Target, the DUF4142 domain-containing protein from Sphingobacteriaceae: MLLRIKQTTMDTQYSFQANLFSLNYWRIMQAFFCCWLLCTSCHKEDTGAYALSSEAFYAMAVSEQKYQQLLNEELSKITSHVRFPEIAKQRIEKSKKYMSELNSVVGVFAEDSSTAIGDENMERLIRLRKLAGDNFKKELVRMTIESDQQLISIHVRAVSPTGAKDPRLRDWAEQMMPTLTENLAEIQLLR
Starting binder, a minibinder of 63 residues: MSKKTRKRLERVKKFLYSQMEDLEFAYEEVGKSDEDLQRFLKVLIFELAEIATGISRILKEDE

This is the structural model for those sequences.
Amino acid sequence: MLLRIKQTTMDTQYSFQANLFSLNYWRIMQAFFCCWLLCTSCHKEDTGAYALSSEAFYAMAVSEQKYQQLLNEELSKITSHVRFPEIAKQRIEKSKKYMSELNSVVGVFAEDSSTAIGDENMERLIRLRKLAGDNFKKELVRMTIESDQQLISIHVRAVSPTGAKDPRLRDWAEQMMPTLTENLAEIQLLR
Amino acid sequence: MSKKTRKRLERVKKFLYSQMEDLEFAYEEVGKSDEDLQRFLKVLIFELAEIATGISRILKEDE
Repeated sequence: MLLRIKQTTMDTQYSFQANLFSLNYWRIMQAFFCCWLLCTSCHKEDTGAYALSSEAFYAMAVSEQKYQQLLNEELSKITSHVRFPEIAKQRIEKSKKYMSELNSVVGVFAEDSSTAIGDENMERLIRLRKLAGDNFKKELVRMTIESDQQLISIHVRAVSPTGAKDPRLRDWAEQMMPTLTENLAEIQLLR
Repeated sequence: MSKKTRKRLERVKKFLYSQMEDLEFAYEEVGKSDEDLQRFLKVLIFELAEIATGISRILKEDE
């Protein structure tokens, strides 16, 4: 099993080597213990009302998917390492299936939405285009990792207690989590 | 697995999503004012998401 949590001082800002042995298990146990203490000392059950509209989820998901489509296109152009085009192809196919399923669950059949890539992601794209060679490749991978993490967060929000109002959307969002976490794990191998 | 064990795993998964929600709220509250804490909160959320996904896979394989 891949180690997911590791503290390093250099190029691993978002990557943790996962280790289900004593050190990583101890950290996971400590996190659960802290969360347990917070639950017993705070009353948090009053937030059970679902608050996330299908429209809000759709806008966030589509915006991130449009960003990822541009990132995946750039990954497909990196021919210096065969794994880049291979991973990009898989990600493009998964993105098409993701969008088809999302549209079906939300009931949107025409993509005439004015949903745009977010300003921060656009700024990242502008900065990326100023880079070349290995720096471009490293930054592209870092941006792709961050985007995968953002999409996972969007889905966590939908599945959360104050998440999606529509139970079909909530169930679909949870059903997609294995795909999203696999995407993140795969792109992290390109570091 | 037994029906009792299956229900326990489903309860743990639901609890994990509740904790991830609190961590997402904390992440939004911190914003960019404390980048180290912000990064730590994201790590926690992703670790919990991986665990919840693992539980979902175990439950699906039992079907």

Let's look at the site first. The target offers a largely helical surface with a greasy stretch: I152, V156, V159, M177, P178 and L184. Polar and charged residues surround it, notably Q149, S153, T181 and the acids E120 and E174. Beside it runs a short loop, S160, P161 and T162.

The starting binder meets this surface with two helices. On helix 1, K13 forms a salt bridge with the target's E174, Y17 and M20 rest on the valines, S18 touches P161, E21 hydrogen-bonds to T162, and E24 hydrogen-bonds to S153. On helix 2, F46 covers Q149 and I152, while T53 touches P178.

Every structure here is computed, and every outcome is a forecast of how binding changes, not a laboratory measurement. Each candidate is compared with the baseline, the best design so far.

## G31K

Q: G31 sits near the end of the binder's helix 1 and has no steady contact with the target. The substitution G31K puts a long, positively charged side chain there. Does it make this binder a weaker binder of the target?

A: No, a stronger one, by prediction, and the gain is plain. K31 becomes part of the baseline. Yet it makes no steady contact of its own. The pose shifts a little, and E24 now packs against S153 as well as hydrogen-bonding to it. The contacts don't really explain the gain.

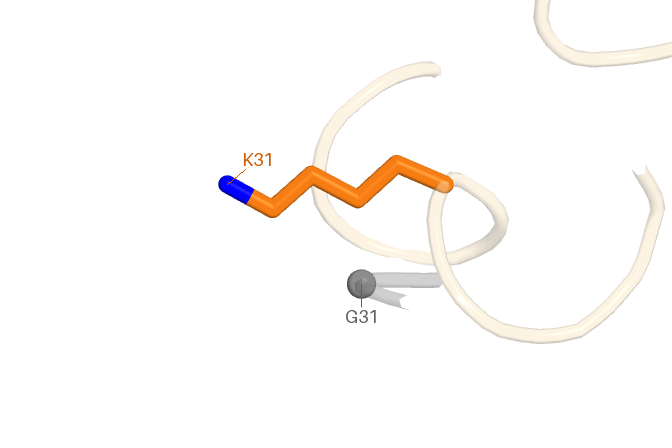
Close-up of G31K, with the old side chain gray and the new one orange; no target residue is close enough to be drawn. Only one of the repeated predictions is pictured each time, with dashes for its possible hydrogen bonds; the discussion ignores those that don't recur across predictions.

## F46M and T53I

Q: Two substitutions on helix 2 arrive together. F46 lies against the target's Q149 and I152, and T53 touches P178. F46M trades an aromatic ring for a flexible, greasy chain, and T53I trades a small polar residue for a larger greasy one. Is this candidate worse at binding the target than the baseline?

A: No, it is predicted to be better, and by a large margin. Both substitutions are carried forward. M46 keeps Q149 and I152 and adds L184, while I53 reaches M177, P178 and T181. Elsewhere, K31 now pairs with the acid E120, and K42 packs against Q149. The likely reason is broader greasy contact, though the two changes can't be credited separately.

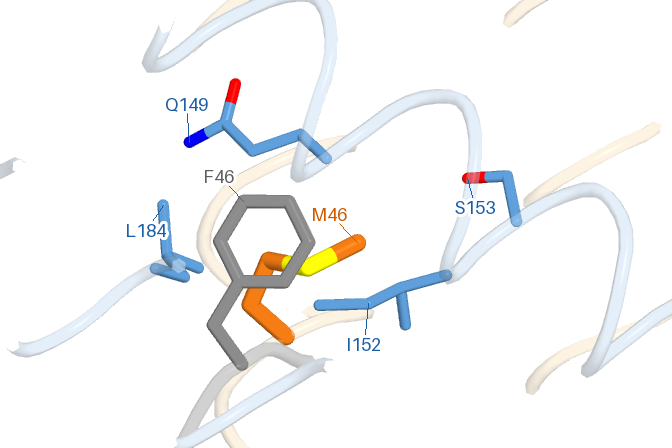
Close-up of F46M, with the target's Q149, I152, S153 and L184.

## F15N, E21F and K42W

Q: F15, on helix 1, has no steady target contact. E21, on the same helix, hydrogen-bonds to S160 and T162, including T162's backbone, and packs along the loop. K42, on helix 2, packs on Q149 and hydrogen-bonds to S153. The substitutions are F15N, E21F and K42W. How should this candidate be ranked against the baseline?

A: Below it, and far below, according to the prediction. N15 still touches nothing steadily. F21 turns to A51, R157 and S160, and W42 lies on Q149 and I152. Both new aromatics make contacts, but the hydrogen bonds of E21 and K42 are gone, which may be what costs the design. Three changes at once leave the blame unassigned.

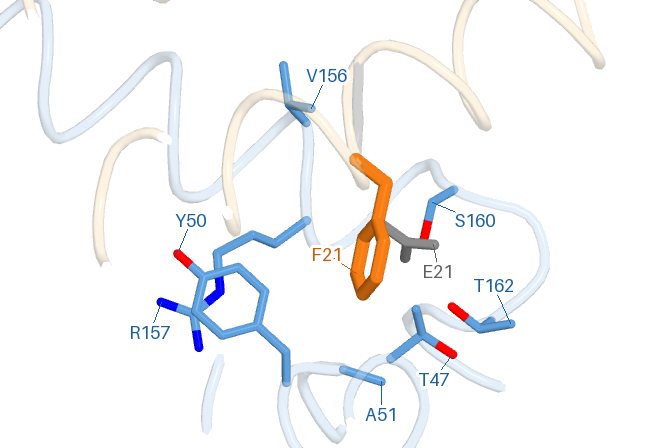
Close-up of E21F, with the old binder laid onto the new pose and the target's T47, Y50, A51, V156, R157, S160 and T162.

## R11Y, E21D and I51V

Q: R11, on helix 1, sits near the target's K44, like charge beside like. E21 holds the S160–T162 loop through hydrogen bonds and packing. I51, on helix 2, has no steady target contact. The substitutions are R11Y, E21D and I51V. Would this candidate be preferred over the baseline for engaging the target?

A: No, the baseline is predicted to bind much better. Y11 and V51 make no steady contact, and D21 keeps only its packing on S160. Aspartate carries the same charge as glutamate on a shorter side chain, so it may no longer reach what E21 held. The pairing of K31 with E120 also disappears, and the bundle doesn't separate these effects.

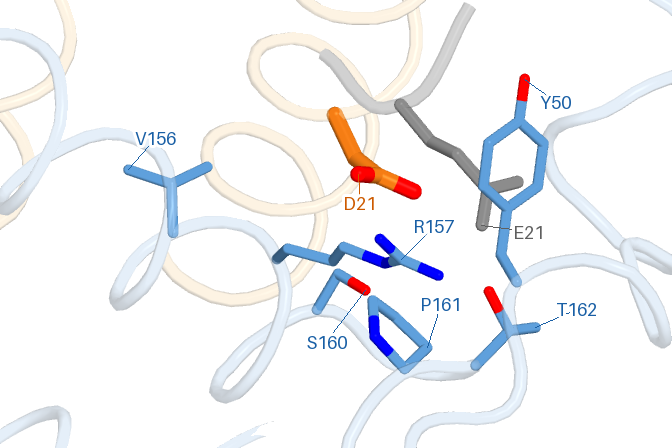
Close-up of E21D, with the target's Y50, V156, R157, S160, P161 and T162.

## K13R

Q: K13, on helix 1, forms a salt bridge with the target's E174. K13R keeps the positive charge but changes the group that carries it. Does this substitution undermine what the baseline already does well against the target?

A: Yes, it plainly undermines it, by prediction. R13 keeps the salt bridge with E174, so the loss must come from somewhere else. As the pose shifts, K31 lets go of E120 and S56 loses its hydrogen bond to E174. Those losses may matter, since L23 and D36 gain only packing, on W36 and F16 of the target.

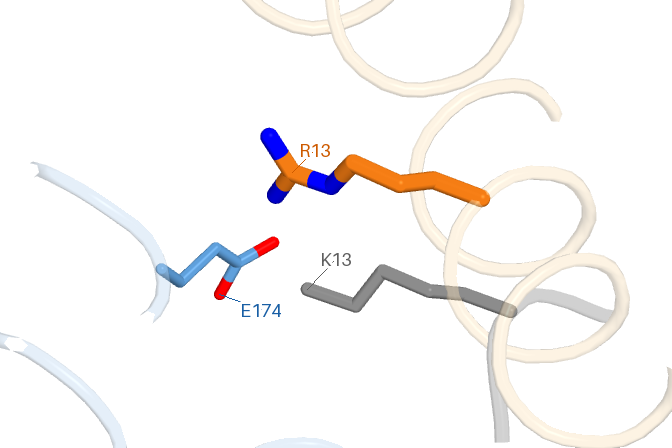
Close-up of K13R, with the target's E174.

## E21F

Q: Here E21F stands alone. The glutamate hydrogen-bonds to S160 and T162, including T162's backbone, and packs on S160, P161 and T162. Phenylalanine is greasy and can't make those side-chain hydrogen bonds. Does it make this binder a weaker binder of the target?

A: Yes, much weaker, as modelled. F21 packs on R157 and S160 and gives up P161 and T162. The likely cause is the loss of polar contacts that a greasy ring can't replace. With no other change present, the predicted harm belongs to this substitution.

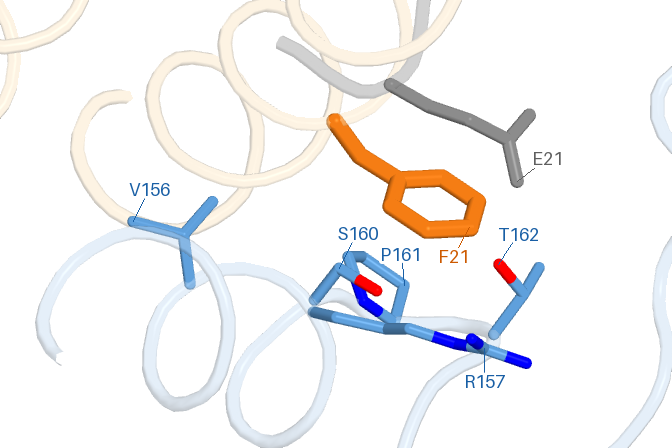
Close-up of E21F, with the target's V156, R157, S160, P161 and T162.

## K42W and E50K

Q: Both residues are on helix 2. K42 packs on Q149 and hydrogen-bonds to S153, and E50 packs on T181. The substitutions are K42W, a large aromatic for a charged chain, and E50K, which reverses a charge. Is this candidate worse at binding the target than the baseline?

A: Yes, it is predicted to be far worse. W42 spreads over Q149, I152 and L184 but loses the hydrogen bond to S153, and K50 has no steady contact. Perhaps the added greasy contact doesn't repay the polar ones, though the pair can't be split here.

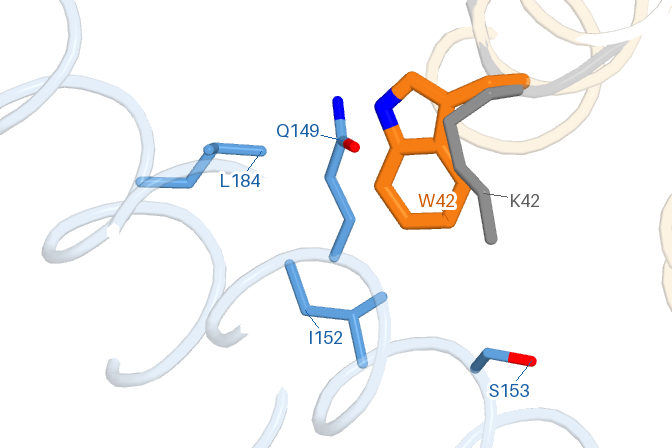
Close-up of K42W, with the old binder laid onto the new pose and the target's Q149, I152, S153 and L184.

## E50D, I53V and S56R

Q: Three positions on helix 2 change. E50 packs on T181, I53 covers M177, P178 and T181, and S56 hydrogen-bonds to E174. The substitutions are E50D, I53V and S56R. How should this candidate be ranked against the baseline?

A: Above it, by prediction, with a plain gain, so all three join the baseline. D50 only grazes T181, and V53 keeps M177 and P178. R56 now packs on E174, where its positive charge plausibly suits the acid. The gain comes even though K31 no longer pairs with E120, and it belongs to the trio, not to any one member.

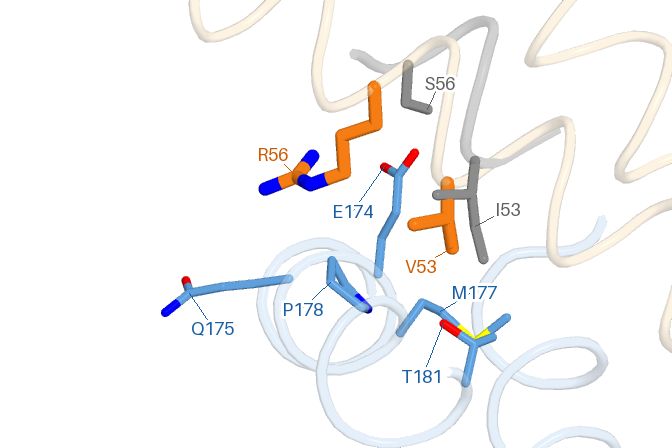
Close-up of I53V and S56R, with the target's E174, Q175, M177, P178 and T181.

## E21F, Q38Y and K42W

Q: E21 still holds the S160–T162 loop, and K42 still packs on Q149 and hydrogen-bonds to S153. Q38, on helix 2, has no steady target contact. The substitutions are E21F, Q38Y and K42W, three aromatics at once. Would this candidate be preferred over the baseline for engaging the target?

A: No, the baseline is expected to bind far better. F21 packs on Y50, R157 and S160, W42 keeps only Q149, and Y38 finds nothing steady. Again, the polar contacts at 21 and 42 are exchanged for greasy ones, a likely source of the loss.

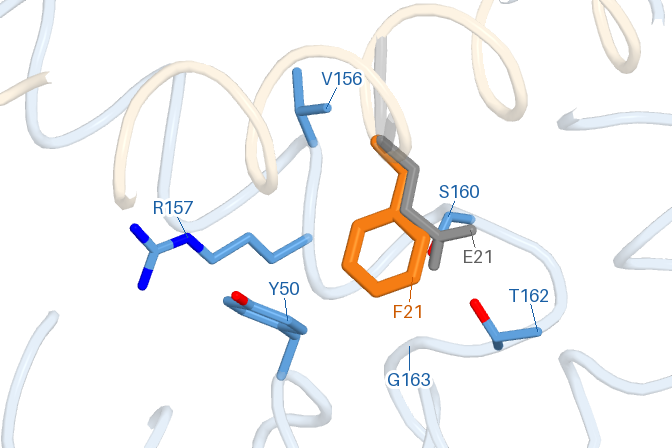
Close-up of E21F, with the old binder laid onto the new pose and the target's Y50, V156, R157, S160, T162 and G163.

## K13F, E24K and M46L

Q: K13 packs on E174 and forms a salt bridge with it. E24 packs on S153 and hydrogen-bonds to it. M46, on helix 2, covers Q149, I152 and L184. The substitutions are K13F, E24K and M46L. Do they undermine what the baseline already does well against the target?

A: Yes, severely, by prediction. The model doesn't settle on a trustworthy placement of this binder, so no new contacts can be read. K13F does remove the charge that pairs with E174, which may contribute, but the three effects can't be told apart.

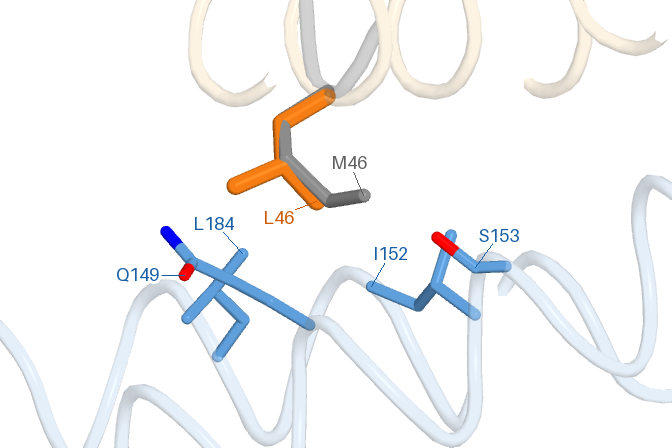
Close-up of M46L, with the variant laid onto the earlier design's pose and the target's Q149, I152, S153 and L184.

## K42W

Q: Now K42W comes by itself. The lysine packs on Q149 and hydrogen-bonds to S153, and tryptophan brings a broad aromatic surface. Does it make this binder a weaker binder of the target?

A: Yes, much weaker, as predicted. W42 covers Q149, I152 and L184, more of the target than K42 touched. But the hydrogen bond to S153 is lost, and as the pose shifts, E21 loses P161 and T162. Those polar losses probably outweigh the extra greasy contact.

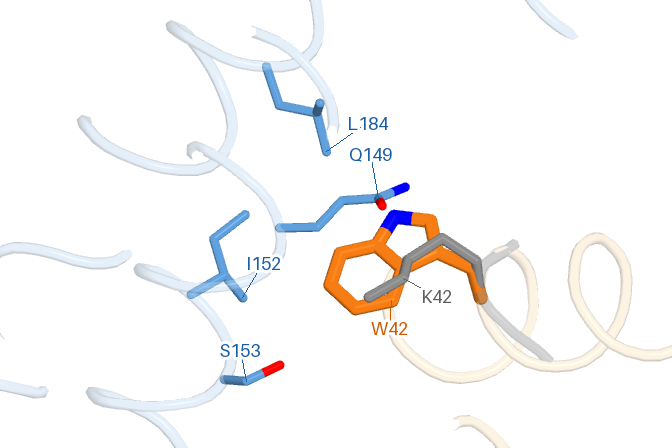
Close-up of K42W, with the old binder laid onto the new pose and the target's Q149, I152, S153 and L184.

## K42W and V53I

Q: K42W returns, this time with V53I, also on helix 2. K42 packs on Q149 and hydrogen-bonds to S153, while V53 packs on M177 and P178. Is this candidate worse at binding the target than the baseline?

A: Yes, it is predicted to be worse, though not by the large margin of K42W alone. W42 again covers Q149, I152 and L184, and E21 again loses P161 and T162. I53 touches the same two residues as V53. Its extra greasy bulk may soften the damage, but that is only a hint.

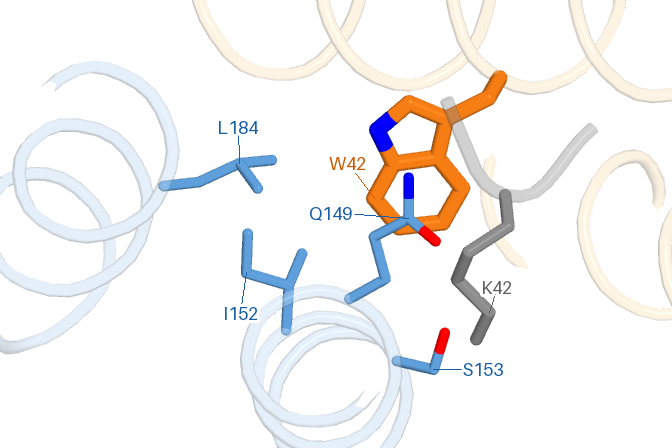
Close-up of K42W, with the target's Q149, I152, S153 and L184.

## Q38Y and K42W

Q: Q38 has no steady target contact, and K42 has its packing on Q149 and its hydrogen bond to S153. The substitutions are Q38Y and K42W. How should this candidate be ranked against the baseline?

A: Far below it, by prediction. Y38 makes no steady contact. W42 hydrogen-bonds to Q149 and packs on Q149, Q150 and S153, all polar neighbours, which may suit a large aromatic poorly. What Y38 adds to the loss, if anything, is unclear.

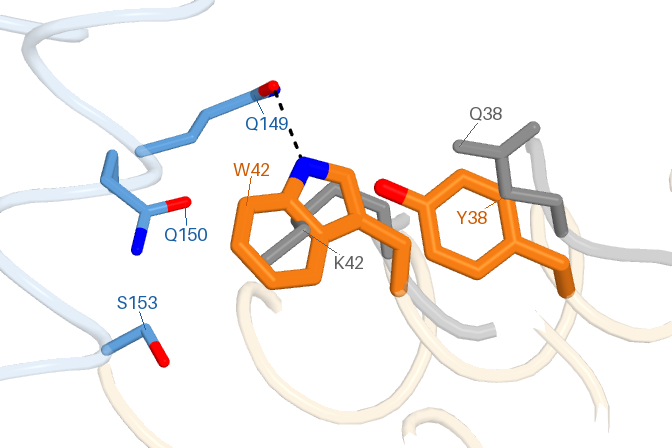
Close-up of K42W and Q38Y, with the target's Q149, Q150 and S153.

## E24I, K32D and K42W

Q: E24 packs on S153 and hydrogen-bonds to it, K32 in the binder's loop only brushes E120, and K42 contacts Q149 and S153. The substitutions are E24I, K32D and K42W. Would this candidate be preferred over the baseline for engaging the target?

A: No, and neither would the baseline: the two are predicted to bind about equally. The binder takes a different pose. I24 packs on S153 and V156, W42 covers Q149, I152 and L184, and D32 has no steady contact. Greasy I24 beside V156 may help offset the cost of W42, though K32D changes too.

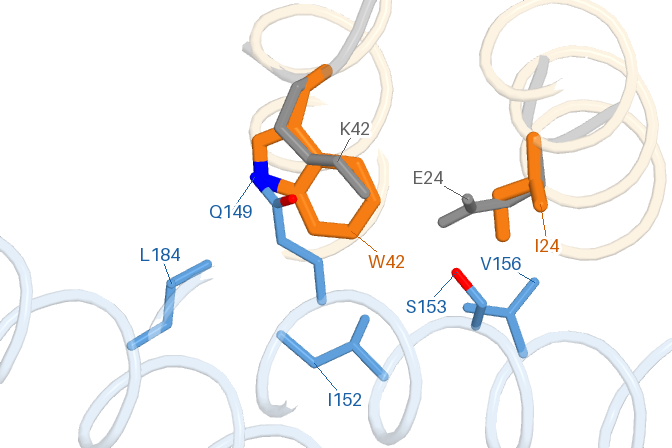
Close-up of K42W and E24I, with the old binder laid onto the new pose and the target's Q149, I152, S153, V156 and L184.

## M20F, E21F and F25Y

Q: All three residues are on helix 1. M20 packs on V156, E21 holds the S160–T162 loop, and F25 grazes T162. The substitutions are M20F, E21F and F25Y. Do they undermine what the baseline already does well against the target?

A: Yes, badly, by prediction. F20 stays on V156, but F21 swings to T47 and Y50, and Y25 packs on T47. Nothing at 21 holds the loop any longer, a likely part of the loss, since E21F is also predicted to be costly alone.

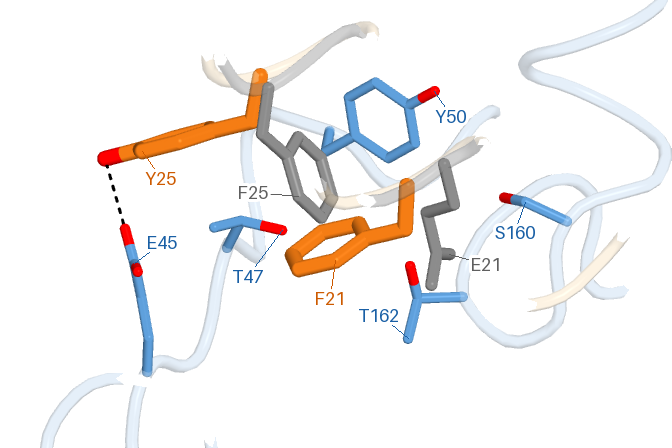
Close-up of E21F and F25Y, with the old binder laid onto the new pose and the target's E45, T47, Y50, S160 and T162.

## E21F and Q38Y

Q: E21 makes its hydrogen bonds to S160 and T162, and Q38 touches nothing steadily. The substitutions are E21F and Q38Y. Do they make this binder a weaker binder of the target?

A: Yes, much weaker, as modelled. F21 packs on Y50, R157 and S160, and Y38 has no steady contact. F25 gains Y50 and Y17 gains M177, yet these additions don't rescue the design. The missing polar hold on the loop again seems the likeliest cause.

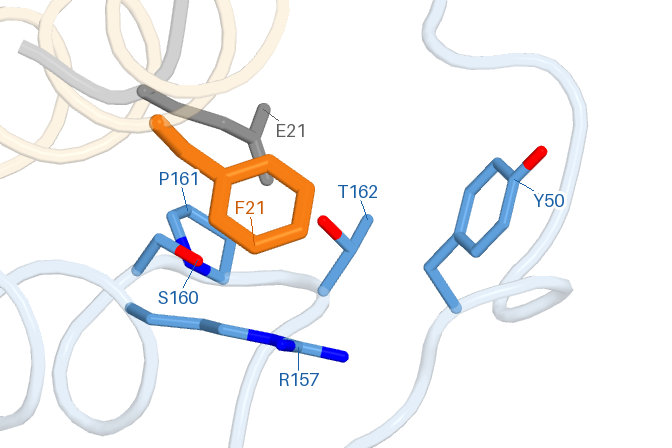
Close-up of E21F, with the target's Y50, R157, S160, P161 and T162.

## E24I

Q: E24I now comes alone. The glutamate hydrogen-bonds to S153 and packs on it, and isoleucine can only pack. Is this candidate worse at binding the target than the baseline?

A: No, it is predicted to be equivalent. I24 packs on S153, V156 and R157, and E21 and D22 gain salt bridges with the target's K44. The new greasy contact with V156 may roughly repay the lost hydrogen bond. The baseline stays as it is.

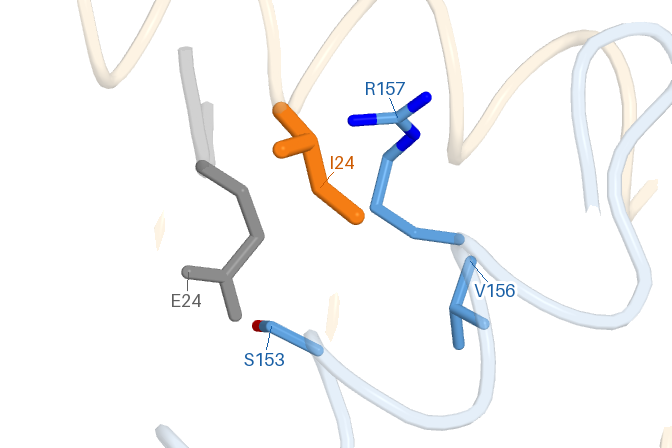
Close-up of E24I, with the target's S153, V156 and R157.

## E24Y, F25L and D50N

Q: E24 hydrogen-bonds to S153 and packs on it, F25 grazes T162, and D50, on helix 2, grazes T181. The substitutions are E24Y, F25L and D50N. How should this candidate be ranked against the baseline?

A: Below it, by prediction, and plainly so. Y24 packs on S153 without the hydrogen bond, L25 moves to Y50, and N50 still only grazes T181. K42 also loses its hydrogen bond to S153, and E21 loses part of its hold on the loop. The lost polar contacts may explain the drop, but no single substitution can be blamed.

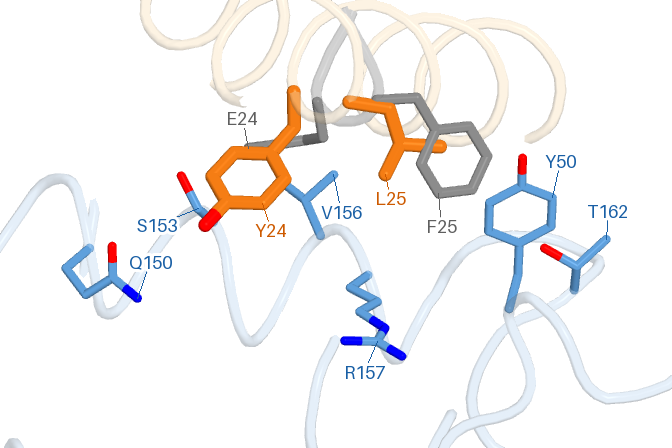
Close-up of E24Y and F25L, with the target's Y50, Q150, S153, V156, R157 and T162.

## The design that stands

The best design overall is the baseline set by E50D, I53V and S56R. Relative to the start, it carries G31K, F46M, E50D, T53V and S56R, and it is predicted to bind far better.

Final binder: MSKKTRKRLERVKKFLYSQMEDLEFAYEEVKKSDEDLQRFLKVLIMELADIAVGIRRILKEDE

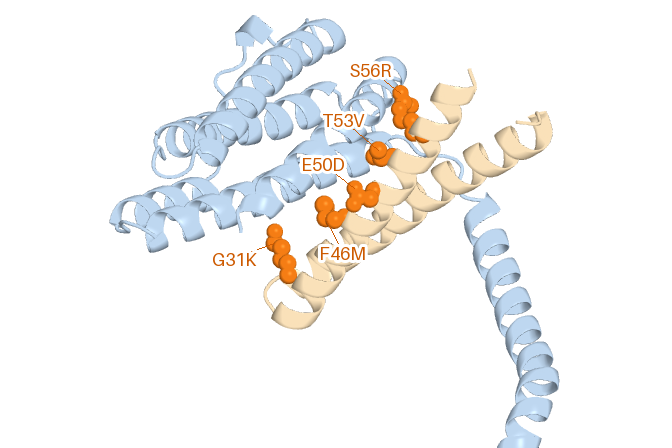
The whole final complex, with the target pale blue, the binder pale orange, and the side chains that differ from the start shown as orange spheres.

## What this target wants from a binder

The predictions favor a binder that joins greasy contact to well-placed polar contact. Position 21 gives the clearest lesson. Glutamate holds the S160–T162 loop, and phenylalanine is costly alone and in every combination tried. Aspartate also fares badly, though only alongside other changes.

At position 42, they favor lysine, which reaches both Q149 and S153. Tryptophan alone is costly despite touching more of the target, and only the combination with E24I and K32D draws level. Position 24 is more tolerant: glutamate and isoleucine come out about even, while tyrosine and lysine appear only in losing combinations.

At position 13, a positive charge suits E174, but lysine is favored over arginine even though both form the salt bridge. An arginine at 56 can also lie against E174, and it arrives in a winning set.

Along helix 2, greasy, non-aromatic side chains suit the surface: methionine at 46 over Q149, I152 and L184, and valine or isoleucine at 53 over M177 and P178. Their gains came in combinations, so the exact choice stays open. Lysine at 31 helps on its own, for reasons the contacts leave unclear.

What to avoid, then, is giving up a polar contact at 21 or 42 for a large aromatic. More surface touched is not, in these predictions, the same as better binding.